How does a protein cover an exposed tryptophan without stranding the polar groups around it? The indole ring favors a nonpolar neighbor, yet its own NH and any nearby amides need hydrogen bonds to replace the water they lose. That was the problem posed by a site on ribosomal RNA small subunit methyltransferase D from Gammaproteobacteria, and the binder facing it was a nanobody.

The target sequence: MRQKRQTSASGDYRIIGGQWRGRRLPVADSPGLRPTTDRVRETLFNWLQWDITDARVLDLFAGSGSLGFEAASRGAAQVTLIEAVKSVSKQLQNNVTLLSSENIDVITHNALDWLQTQSAEAYDIVFIDPPFREGLADKTLKLLDEGKWLAADNQVYLETEKEWPLKLPANWRVTKEKTHGQVCFRLLTKDIA

The starting nanobody: QVQLVESGGGLVQAGDSLRLSCAASGLTDSIDAMGWFRQAPGREREFVASINRGGDTMYGTDSVKGRFAISRDNAKNTMYLQMNSLKPEDTAVYYCAALLLDSSGKYILYWGQGTQVTVSS

Backbone model:
Amino acid sequence: MRQKRQTSASGDYRIIGGQWRGRRLPVADSPGLRPTTDRVRETLFNWLQWDITDARVLDLFAGSGSLGFEAASRGAAQVTLIEAVKSVSKQLQNNVTLLSSENIDVITHNALDWLQTQSAEAYDIVFIDPPFREGLADKTLKLLDEGKWLAADNQVYLETEKEWPLKLPANWRVTKEKTHGQVCFRLLTKDIA
Amino acid sequence: QVQLVESGGGLVQAGDSLRLSCAASGLTDSIDAMGWFRQAPGREREFVASINRGGDTMYGTDSVKGRFAISRDNAKNTMYLQMNSLKPEDTAVYYCAALLLDSSGKYILYWGQGTQVTVSS
């Protein structure tokens, strides 16, 4: 029998910077769940180094939590992790407890449904790292654009397959972009008048 | 604790150059990065440029990158912003900023008081 991916039994990732630098966090064993690599996280958080301190952060497709926990470690004021899969969400909550964090909220919910049914509050930084090739990037951008989810000075991280056609709502622009293999990583901002 | 003191602002004509300085004092060994921000009246504060401990630089816009140059003298704990080909739209209060790792391991952002740059046409 070929061994399935068993990342939770031997899988973890390391917090790269901030107050929890060097701490390792377990990753739930869930199909397709992969923490963002150290290199991508280093690049992203270098781009965001001046935006994180005291920021309100939303991680819509939290997964392993590698983005949201890194933001909290680097001084975000508040981080909200949205995760639809209960076992993954439970591991995120266990990791919050492990770090003794008081400023990270884990919400077990479908991200698109959450954006449509909750009273919006403005976030300074939003992470969008959805499953690829399911139209979720487009739908998420539309919901963020139509709702009042973004602060005036906002940064939106979007991870997509490299073939995703760059389609942004009006008044959005790309501020940083990088492609590695089959994945494209972008920082976006919405110009709010 | 870190204190940041800007200098070098003033009134200049369009096309002129100006050099801003930011001197850091206190627990300067904890500084991971220093940067410049600016704020024009009625606008949000805008990132201009930064330089980290290793000397890597980052610039806010292509217009700034082509005209402004950030540098750091680690021996003097002083950061510089060389501003060339100044335009009236560069008029703003320029703030020095520093990112520190505090004793509890948390990143903290410190600000200077700002220095006015005014570019007349």
């Amino acid at each position: 029998m070929r061994q399935k991916r068993q990342t939770s039994a031997s899988g973890d990732y390391r917090i790269i910077g901030g107050q929890w630098r060097g701490r390792r966090l377990p990753v739930a064993d869930s199909p397709g769940l992969r923490p963002t690599t150290d290199r991508v996280r280093e690049t992203l958080f270098n781009w965001l180094q001046w935006d994180i301190t005291d920021a309100r952060v939303l991680d819509l497709f939290a997964g392993s939590g590698s983005l949201g926990f890194e933001a909290a470690s680097r001084g975000a004021a508040q981080v909200t992790l949205i995760e639809a899969v209960k076992s993954v969400s439970k591991q995120l909550q266990n990791n919050v407890t492990l770090l003794s964090s008081e400023n990270i909220d884990v919400i077990t919910h479908n991200a698109l449904d959450w954006l449509q049914t909750q009273s919006a509050e403005a976030y300074d930084i939003v992470f969008i790292d959805p499953p690829f090739r399911e139209g979720l990037a487009d739908k998420t951008l539309k919901l963020l654009d139509e709702g009042k989810w973004l602060a005036a000075d906002n940064q939106v991280y979007l991870e997509t397959e490299k073939e995703w056609p760059l389609k942004l709502p009006a008044n959005w622009r790309v501020t940083k972009e990088k492609t590695h293999g089959q994945v494209c990583f972008r920082l976006l901002t919405k110009d709010i008048a | 604790q870190v204190q940041l003191v800007e200098s070098g602002g003033g009134l200049v004509q369009a096309g002129d150059s100006l050099r801003l300085s930011c001197a850091a004092s206190g627990l300067t060994d904890s500084i991971d990065a220093m940067g410049w921000f600016r704020q024009a009246p009625g606008r949000e504060r805008e990132f201009v440029a930064s330089i980290n401990r290793g000397g890597d630089t980052m610039y806010g816009t292509d217009s700034v990158k082509g005209r402004f140059a950030i540098s750091r003298d680690n021996a003097k704990n002083t950061m510089y912003l060389q501003m060339n080909s100044l335009k009236p739209e560069d008029t703003a209060v320029y703030y020095c900023a520093a990112l520190l790792l505090d004793s509890s391991g948390k990143y903290i952002l410190y600000w200077g008081q700002g220095t006015q740059v005014t570019v007349s046409s």

Residues are numbered sequentially along each chain, without an antibody numbering scheme. All the structures and effects I describe came from computation, and none from experiment.

At the start, the target's W50 lay among the binder's A33 in CDR1, S50 in CDR2, F37 and F47 in the framework, and A97, L99 and L109 in CDR3. Further along CDR3, G105 and Y107 met the target's Q19 and R74, respectively. Each trial made one mutation in the working design, the best sequence up to that point.

## Trial 1: A98G

A98G, in CDR3, was predicted to be neutral. Alanine only grazed the target's W50, and glycine did the same, so the methyl group apparently contributed little. The starting sequence remained the working design.

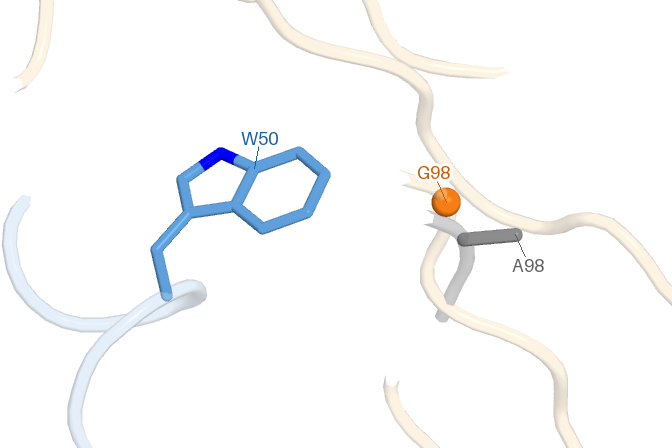
A98G beside the target's W50, with the old side chain in gray, the new one in orange and target residues in blue. Here and below, any dashes link polar atoms that lie close in one sampled model; the discussion ignores those that don't recur across predictions.

## Trial 2: S50P

S50P, in CDR2, was predicted to be strongly deleterious. The binder's serine had rested against the target's W50 and hydrogen-bonded to it, whereas the proline variant could not be placed reliably on the target. Proline has no hydroxyl and constrains the backbone, and either could have mattered. Serine stayed.

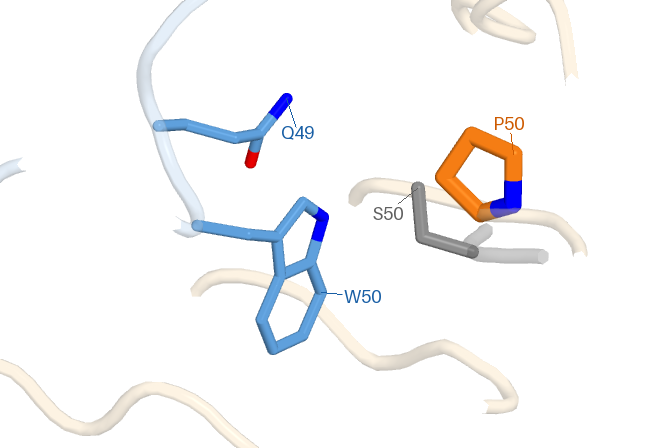
S50P with the target's Q49 and W50.

## Trial 3: A33I

In CDR1, A33I was predicted to be deleterious and was set aside. Isoleucine touched the target's W50 just as alanine had, but the hydrogen bond from the binder's S50 to that tryptophan disappeared. The branched side chain may have nudged the ring out of position.

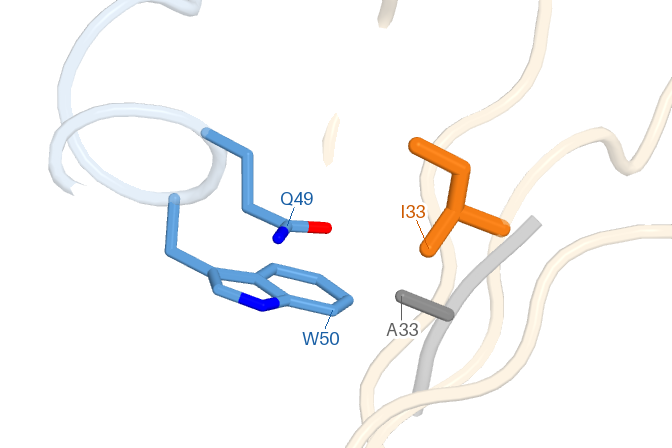
A33I with the target's Q49 and W50.

## Trial 4: S50Y

S50Y was predicted to be severely deleterious. Serine's snug, hydrogen-bonded contact with the target's W50 gave way to a complex with no trustworthy arrangement. Tyrosine also has a hydroxyl, but carries it on a large, rigid ring that probably did not fit here. The working design was unchanged.

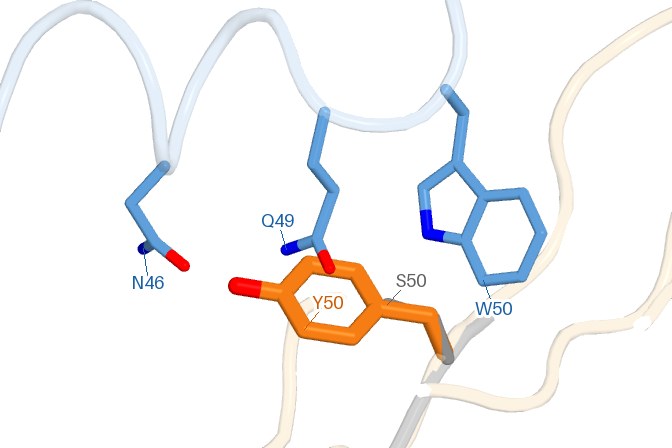
S50Y laid onto the earlier design's pose, with the target's N46, Q49 and W50.

## Trial 5: S104T

The CDR3 mutation S104T was predicted to be neutral. Serine and threonine both just brushed the target's Q19. The binder's K106 gained a contact with that glutamine, to no clear advantage, and the mutation was not kept.

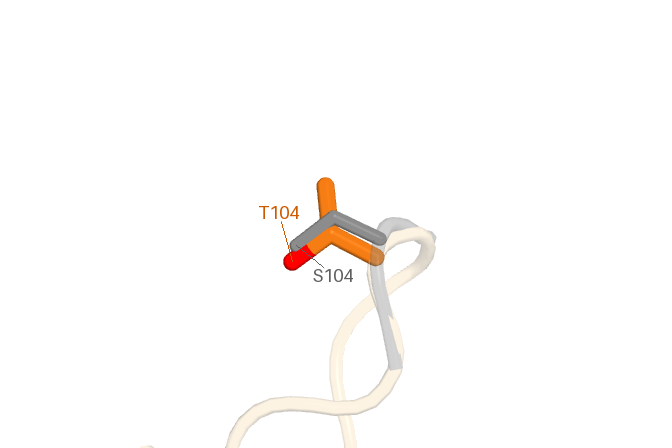
S104T, with no target residue close enough to be drawn.

## Trial 6: S104H

S104H was likewise predicted to be neutral, and serine remained. Histidine's ring came no more into play against the target's Q19 than the small hydroxyl had, suggesting that this position faced mostly solvent.

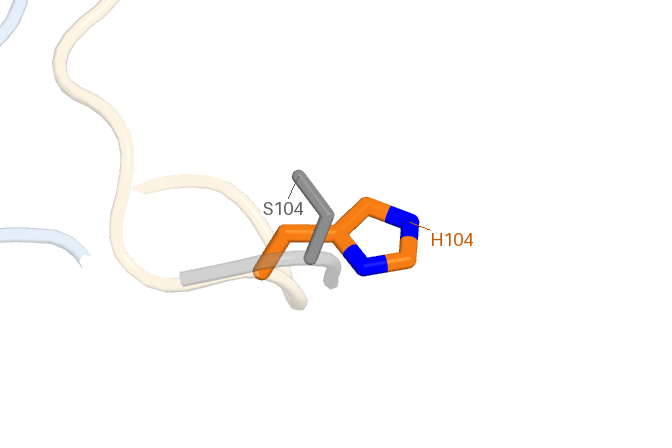
S104H, with no target residue near enough to show.

## Trial 7: L109I

L109I, in CDR3, was predicted to be beneficial. Both side chains lay against the target's W50, so the contacts alone did not explain the gain. Isoleucine branches closer to the backbone, which might have fitted the indole better or steadied this end of the loop. I109 entered the working design.

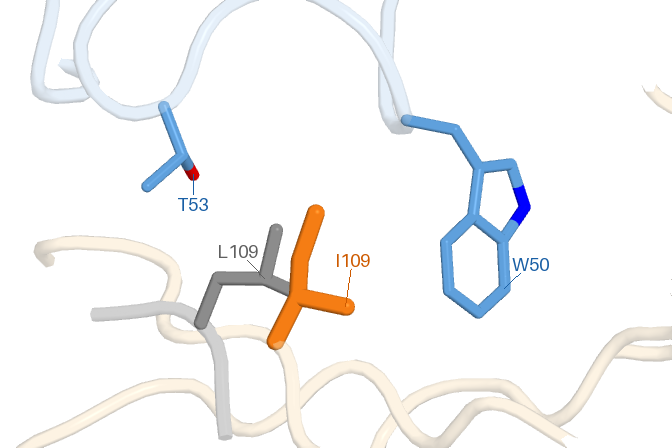
L109I with the target's W50 and T53.

## Trial 8: G105Q

For G105Q, also in CDR3, the predicted effect was neutral. In the working design, glycine now only skimmed the target's G18, Q19 and S73. Glutamine leaned against Q19 and formed a main-chain hydrogen bond with it, as glycine had in the starting model. The added contact brought no net gain, so glycine stayed.

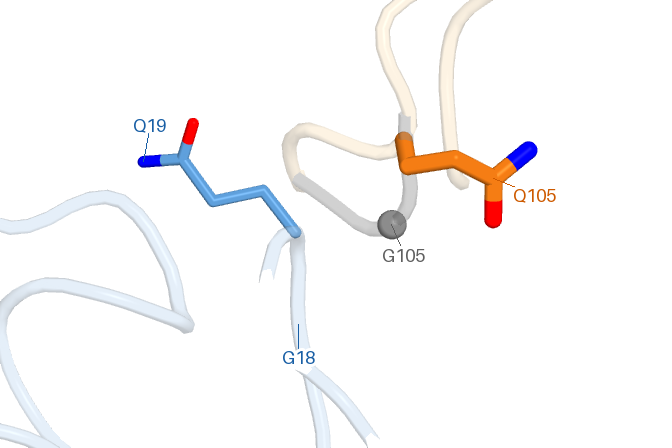
G105Q with the target's G18 and Q19.

## Trial 9: S50Q

S50Q was predicted to be beneficial and was carried forward. Like serine, glutamine touched and hydrogen-bonded to the target's W50, but it also bonded to the target's N46 and Q49. The binder's N52 gained hydrogen bonds to those same residues, and its Y107 settled against the target's G18.

Why might glutamine have suited a place where proline and tyrosine did not? It is slender and flexible, and its amide both donates and accepts hydrogen bonds. It could plausibly slip past the indole and reach polar partners beyond serine's range.

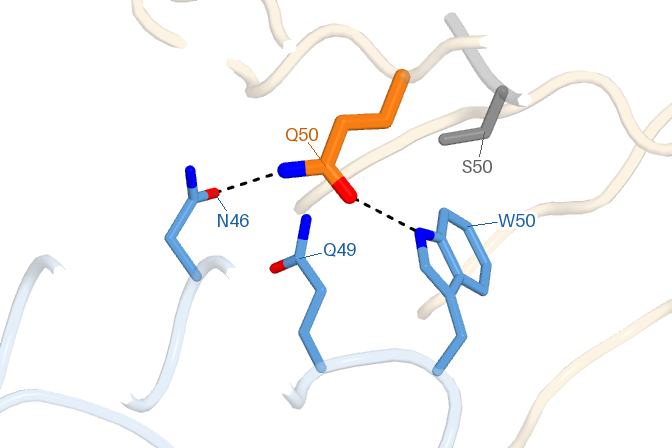
S50Q with the target's N46, Q49 and W50.

## Trial 10: M34I

M34I, in CDR1, was predicted to be deleterious. Neither residue made more than glancing contact with the target's W50, but the binder's A33 lost its contact with that ring, and its N52 lost the hydrogen bonds to the target's N46 and Q49. This methionine usually points into a nanobody's core, so the effect may have traveled through the fold. It was retained.

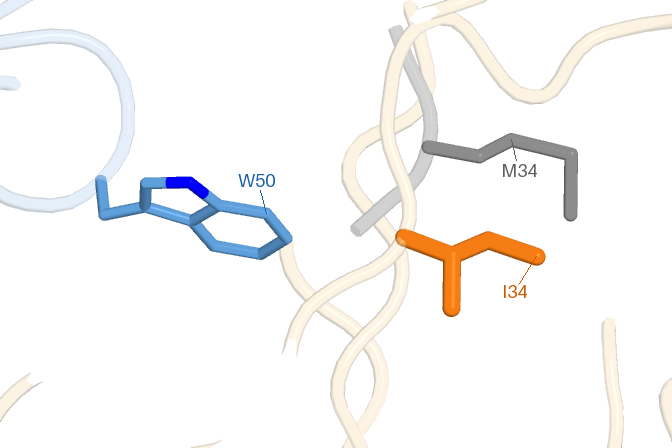
M34I with the target's W50.

## Trial 11: K106Y

The prediction for K106Y, in CDR3, was strongly deleterious. Lysine had formed a salt bridge with the target's D54 and lain against its G75, while the tyrosine variant had no dependable binding pose. Losing the positive charge was a likely cause, although the ring's bulk may also have mattered. K106 stayed.

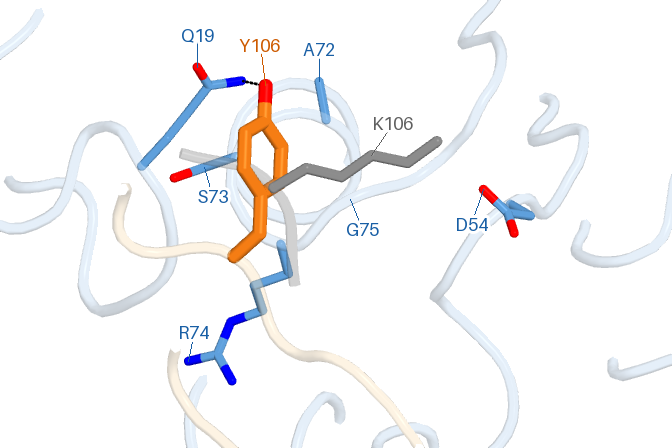
K106Y with the target's Q19, D54, A72, S73, R74 and G75.

## Trial 12: L99S

L99S, in CDR3, was predicted to be deleterious. Leucine had covered the target's Q49 and W50, whereas serine kept touching W50 and hydrogen-bonded to Q49. The binder's A33 gained contact with Q49, and its Q50 traded a hydrogen bond to Q49 for one to the backbone of the target's N46. The binder's N52 let go of both N46 and Q49. The new polar contacts apparently did not repay the losses, and leucine remained.

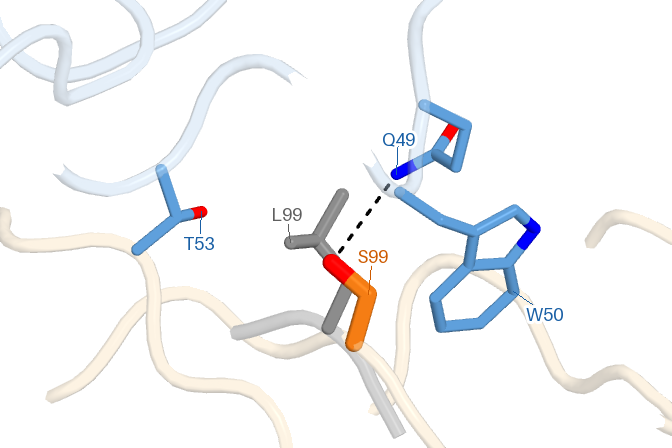
L99S with the target's Q49, W50 and T53.

## Trial 13: L99M

L99M was predicted to be strongly deleterious and was dropped. Methionine preserved leucine's contacts with the target's Q49 and W50, while the binder's N52 again lost its hydrogen bonds to the target's N46 and Q49. Serine had lost those too at less cost, so the contacts did not account for the size of the effect. Being nonpolar was evidently not enough here.

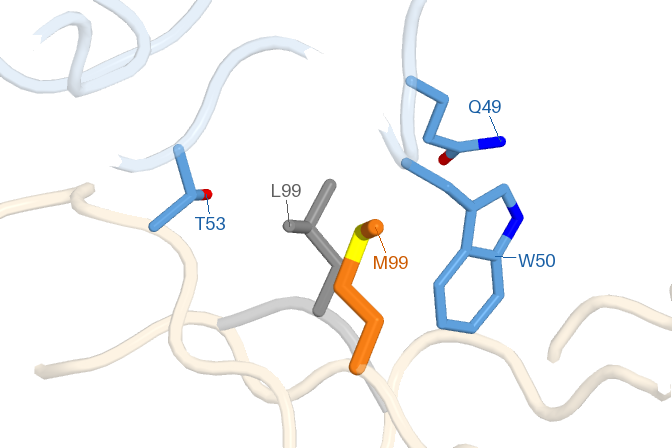
L99M with the target's Q49, W50 and T53.

## Trial 14: Y107N

Y107N, in CDR3, was predicted to be deleterious. Tyrosine had lain against the target's G18 and R74 and hydrogen-bonded to the G18 backbone. Asparagine kept only the bond from its own backbone to the target's T53, and the binder's A33 lost touch with the target's W50. The short amide probably could not replace a broad ring with a far-reaching hydroxyl, so tyrosine stayed.

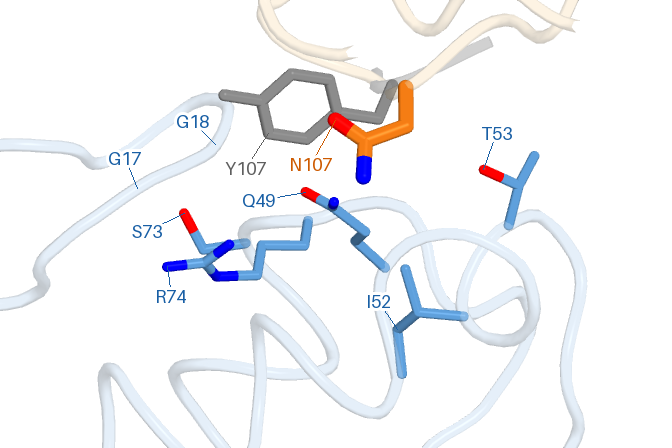
Y107N with the target's G17, G18, Q49, I52, T53, S73 and R74.

## Trial 15: S104K

S104K was predicted to be neutral and was not adopted. Lysine, like serine, hardly reached the target's Q19, and the binder's Y107 lost its close fit against the target's G18 without evident cost. Position 104 had now tolerated branching, a ring and a charge.

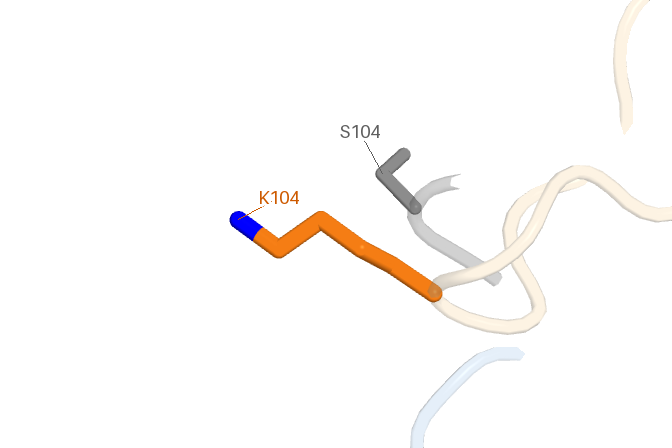
S104K, with the old binder laid onto the new pose and no target residue close enough to be drawn.

## Trial 16: L99P

L99P was predicted to be beneficial and joined the working design. Proline kept leucine's contact with the target's W50 but gave up the one with Q49, while the binder's A33 shifted from W50 to Q49. The binder's Q50 exchanged its hydrogen bond to Q49 for one to the backbone of the target's N46, and the binder's N52 lost its bond to N46.

Much of this had also happened with serine, so the contacts did not explain the opposite outcome. One possibility is that proline's compact nonpolar ring met the indole while holding CDR3 in a suitable shape, which neither serine nor flexible methionine would do.

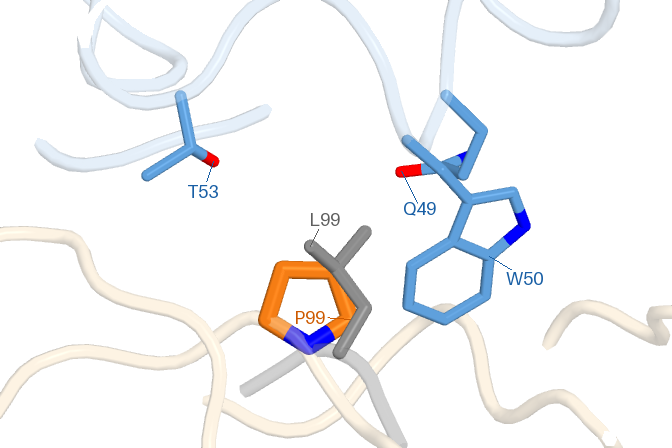
L99P with the target's Q49, W50 and T53.

## Trial 17: G35Y

G35Y, in CDR1, was predicted to be severely deleterious. Glycine had sat just within reach of the target's W50, and with tyrosine no credible complex emerged. The added ring probably occupied space that the tryptophan needed, so glycine was kept.

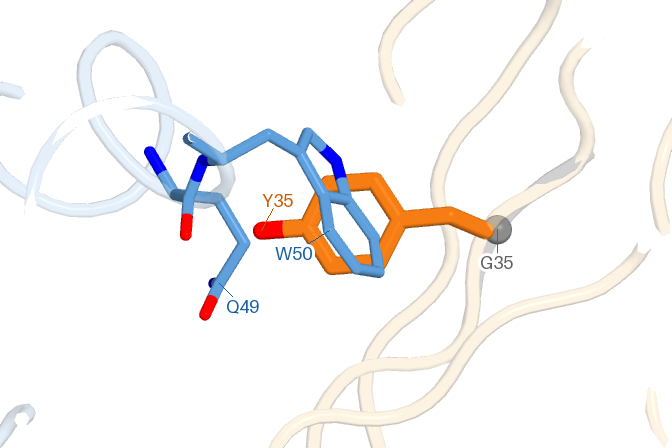
G35Y laid onto the earlier design's pose, with the target's Q49 and W50.

## The final design

The best design carried L109I, S50Q and L99P. It was predicted to be far better than the start, and its interface was modelled with confidence.

The final sequence: QVQLVESGGGLVQAGDSLRLSCAASGLTDSIDAMGWFRQAPGREREFVAQINRGGDTMYGTDSVKGRFAISRDNAKNTMYLQMNSLKPEDTAVYYCAAPLLDSSGKYIIYWGQGTQVTVSS

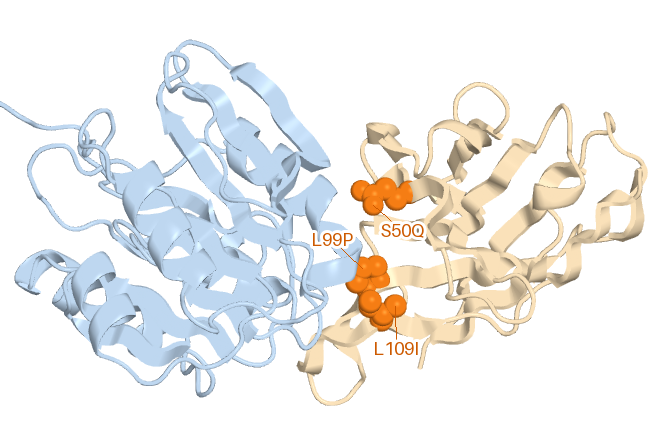
The whole final complex, with the target in pale blue, the binder in pale orange and the side chains that differ from the start as orange spheres.

So what did this target want? Above all, the predictions favored a fitted pocket for its W50, lined by the binder's F37, F47, A97, P99 and I109, although the first three were never varied. Shape seemed to matter as much as nonpolar character, with isoleucine preferred at 109 and proline at 99. At the rim, they favored a flexible amide, the binder's Q50, hydrogen-bonding to the target's W50 and N46 backbone. Further out, they favored the aromatic Y107 against the target's G18 and R74, and a lysine at 106, which had paired with the target's D54.

The predictions argued against bulk at binder positions 33 and 35, proline or tyrosine at 50, serine or methionine at 99, and isoleucine in place of M34. The mutations tried at 98, 104 and 105 made little difference. The favored binder left room for the tryptophan, enclosed it closely and offered hydrogen bonds to the polar groups beside it.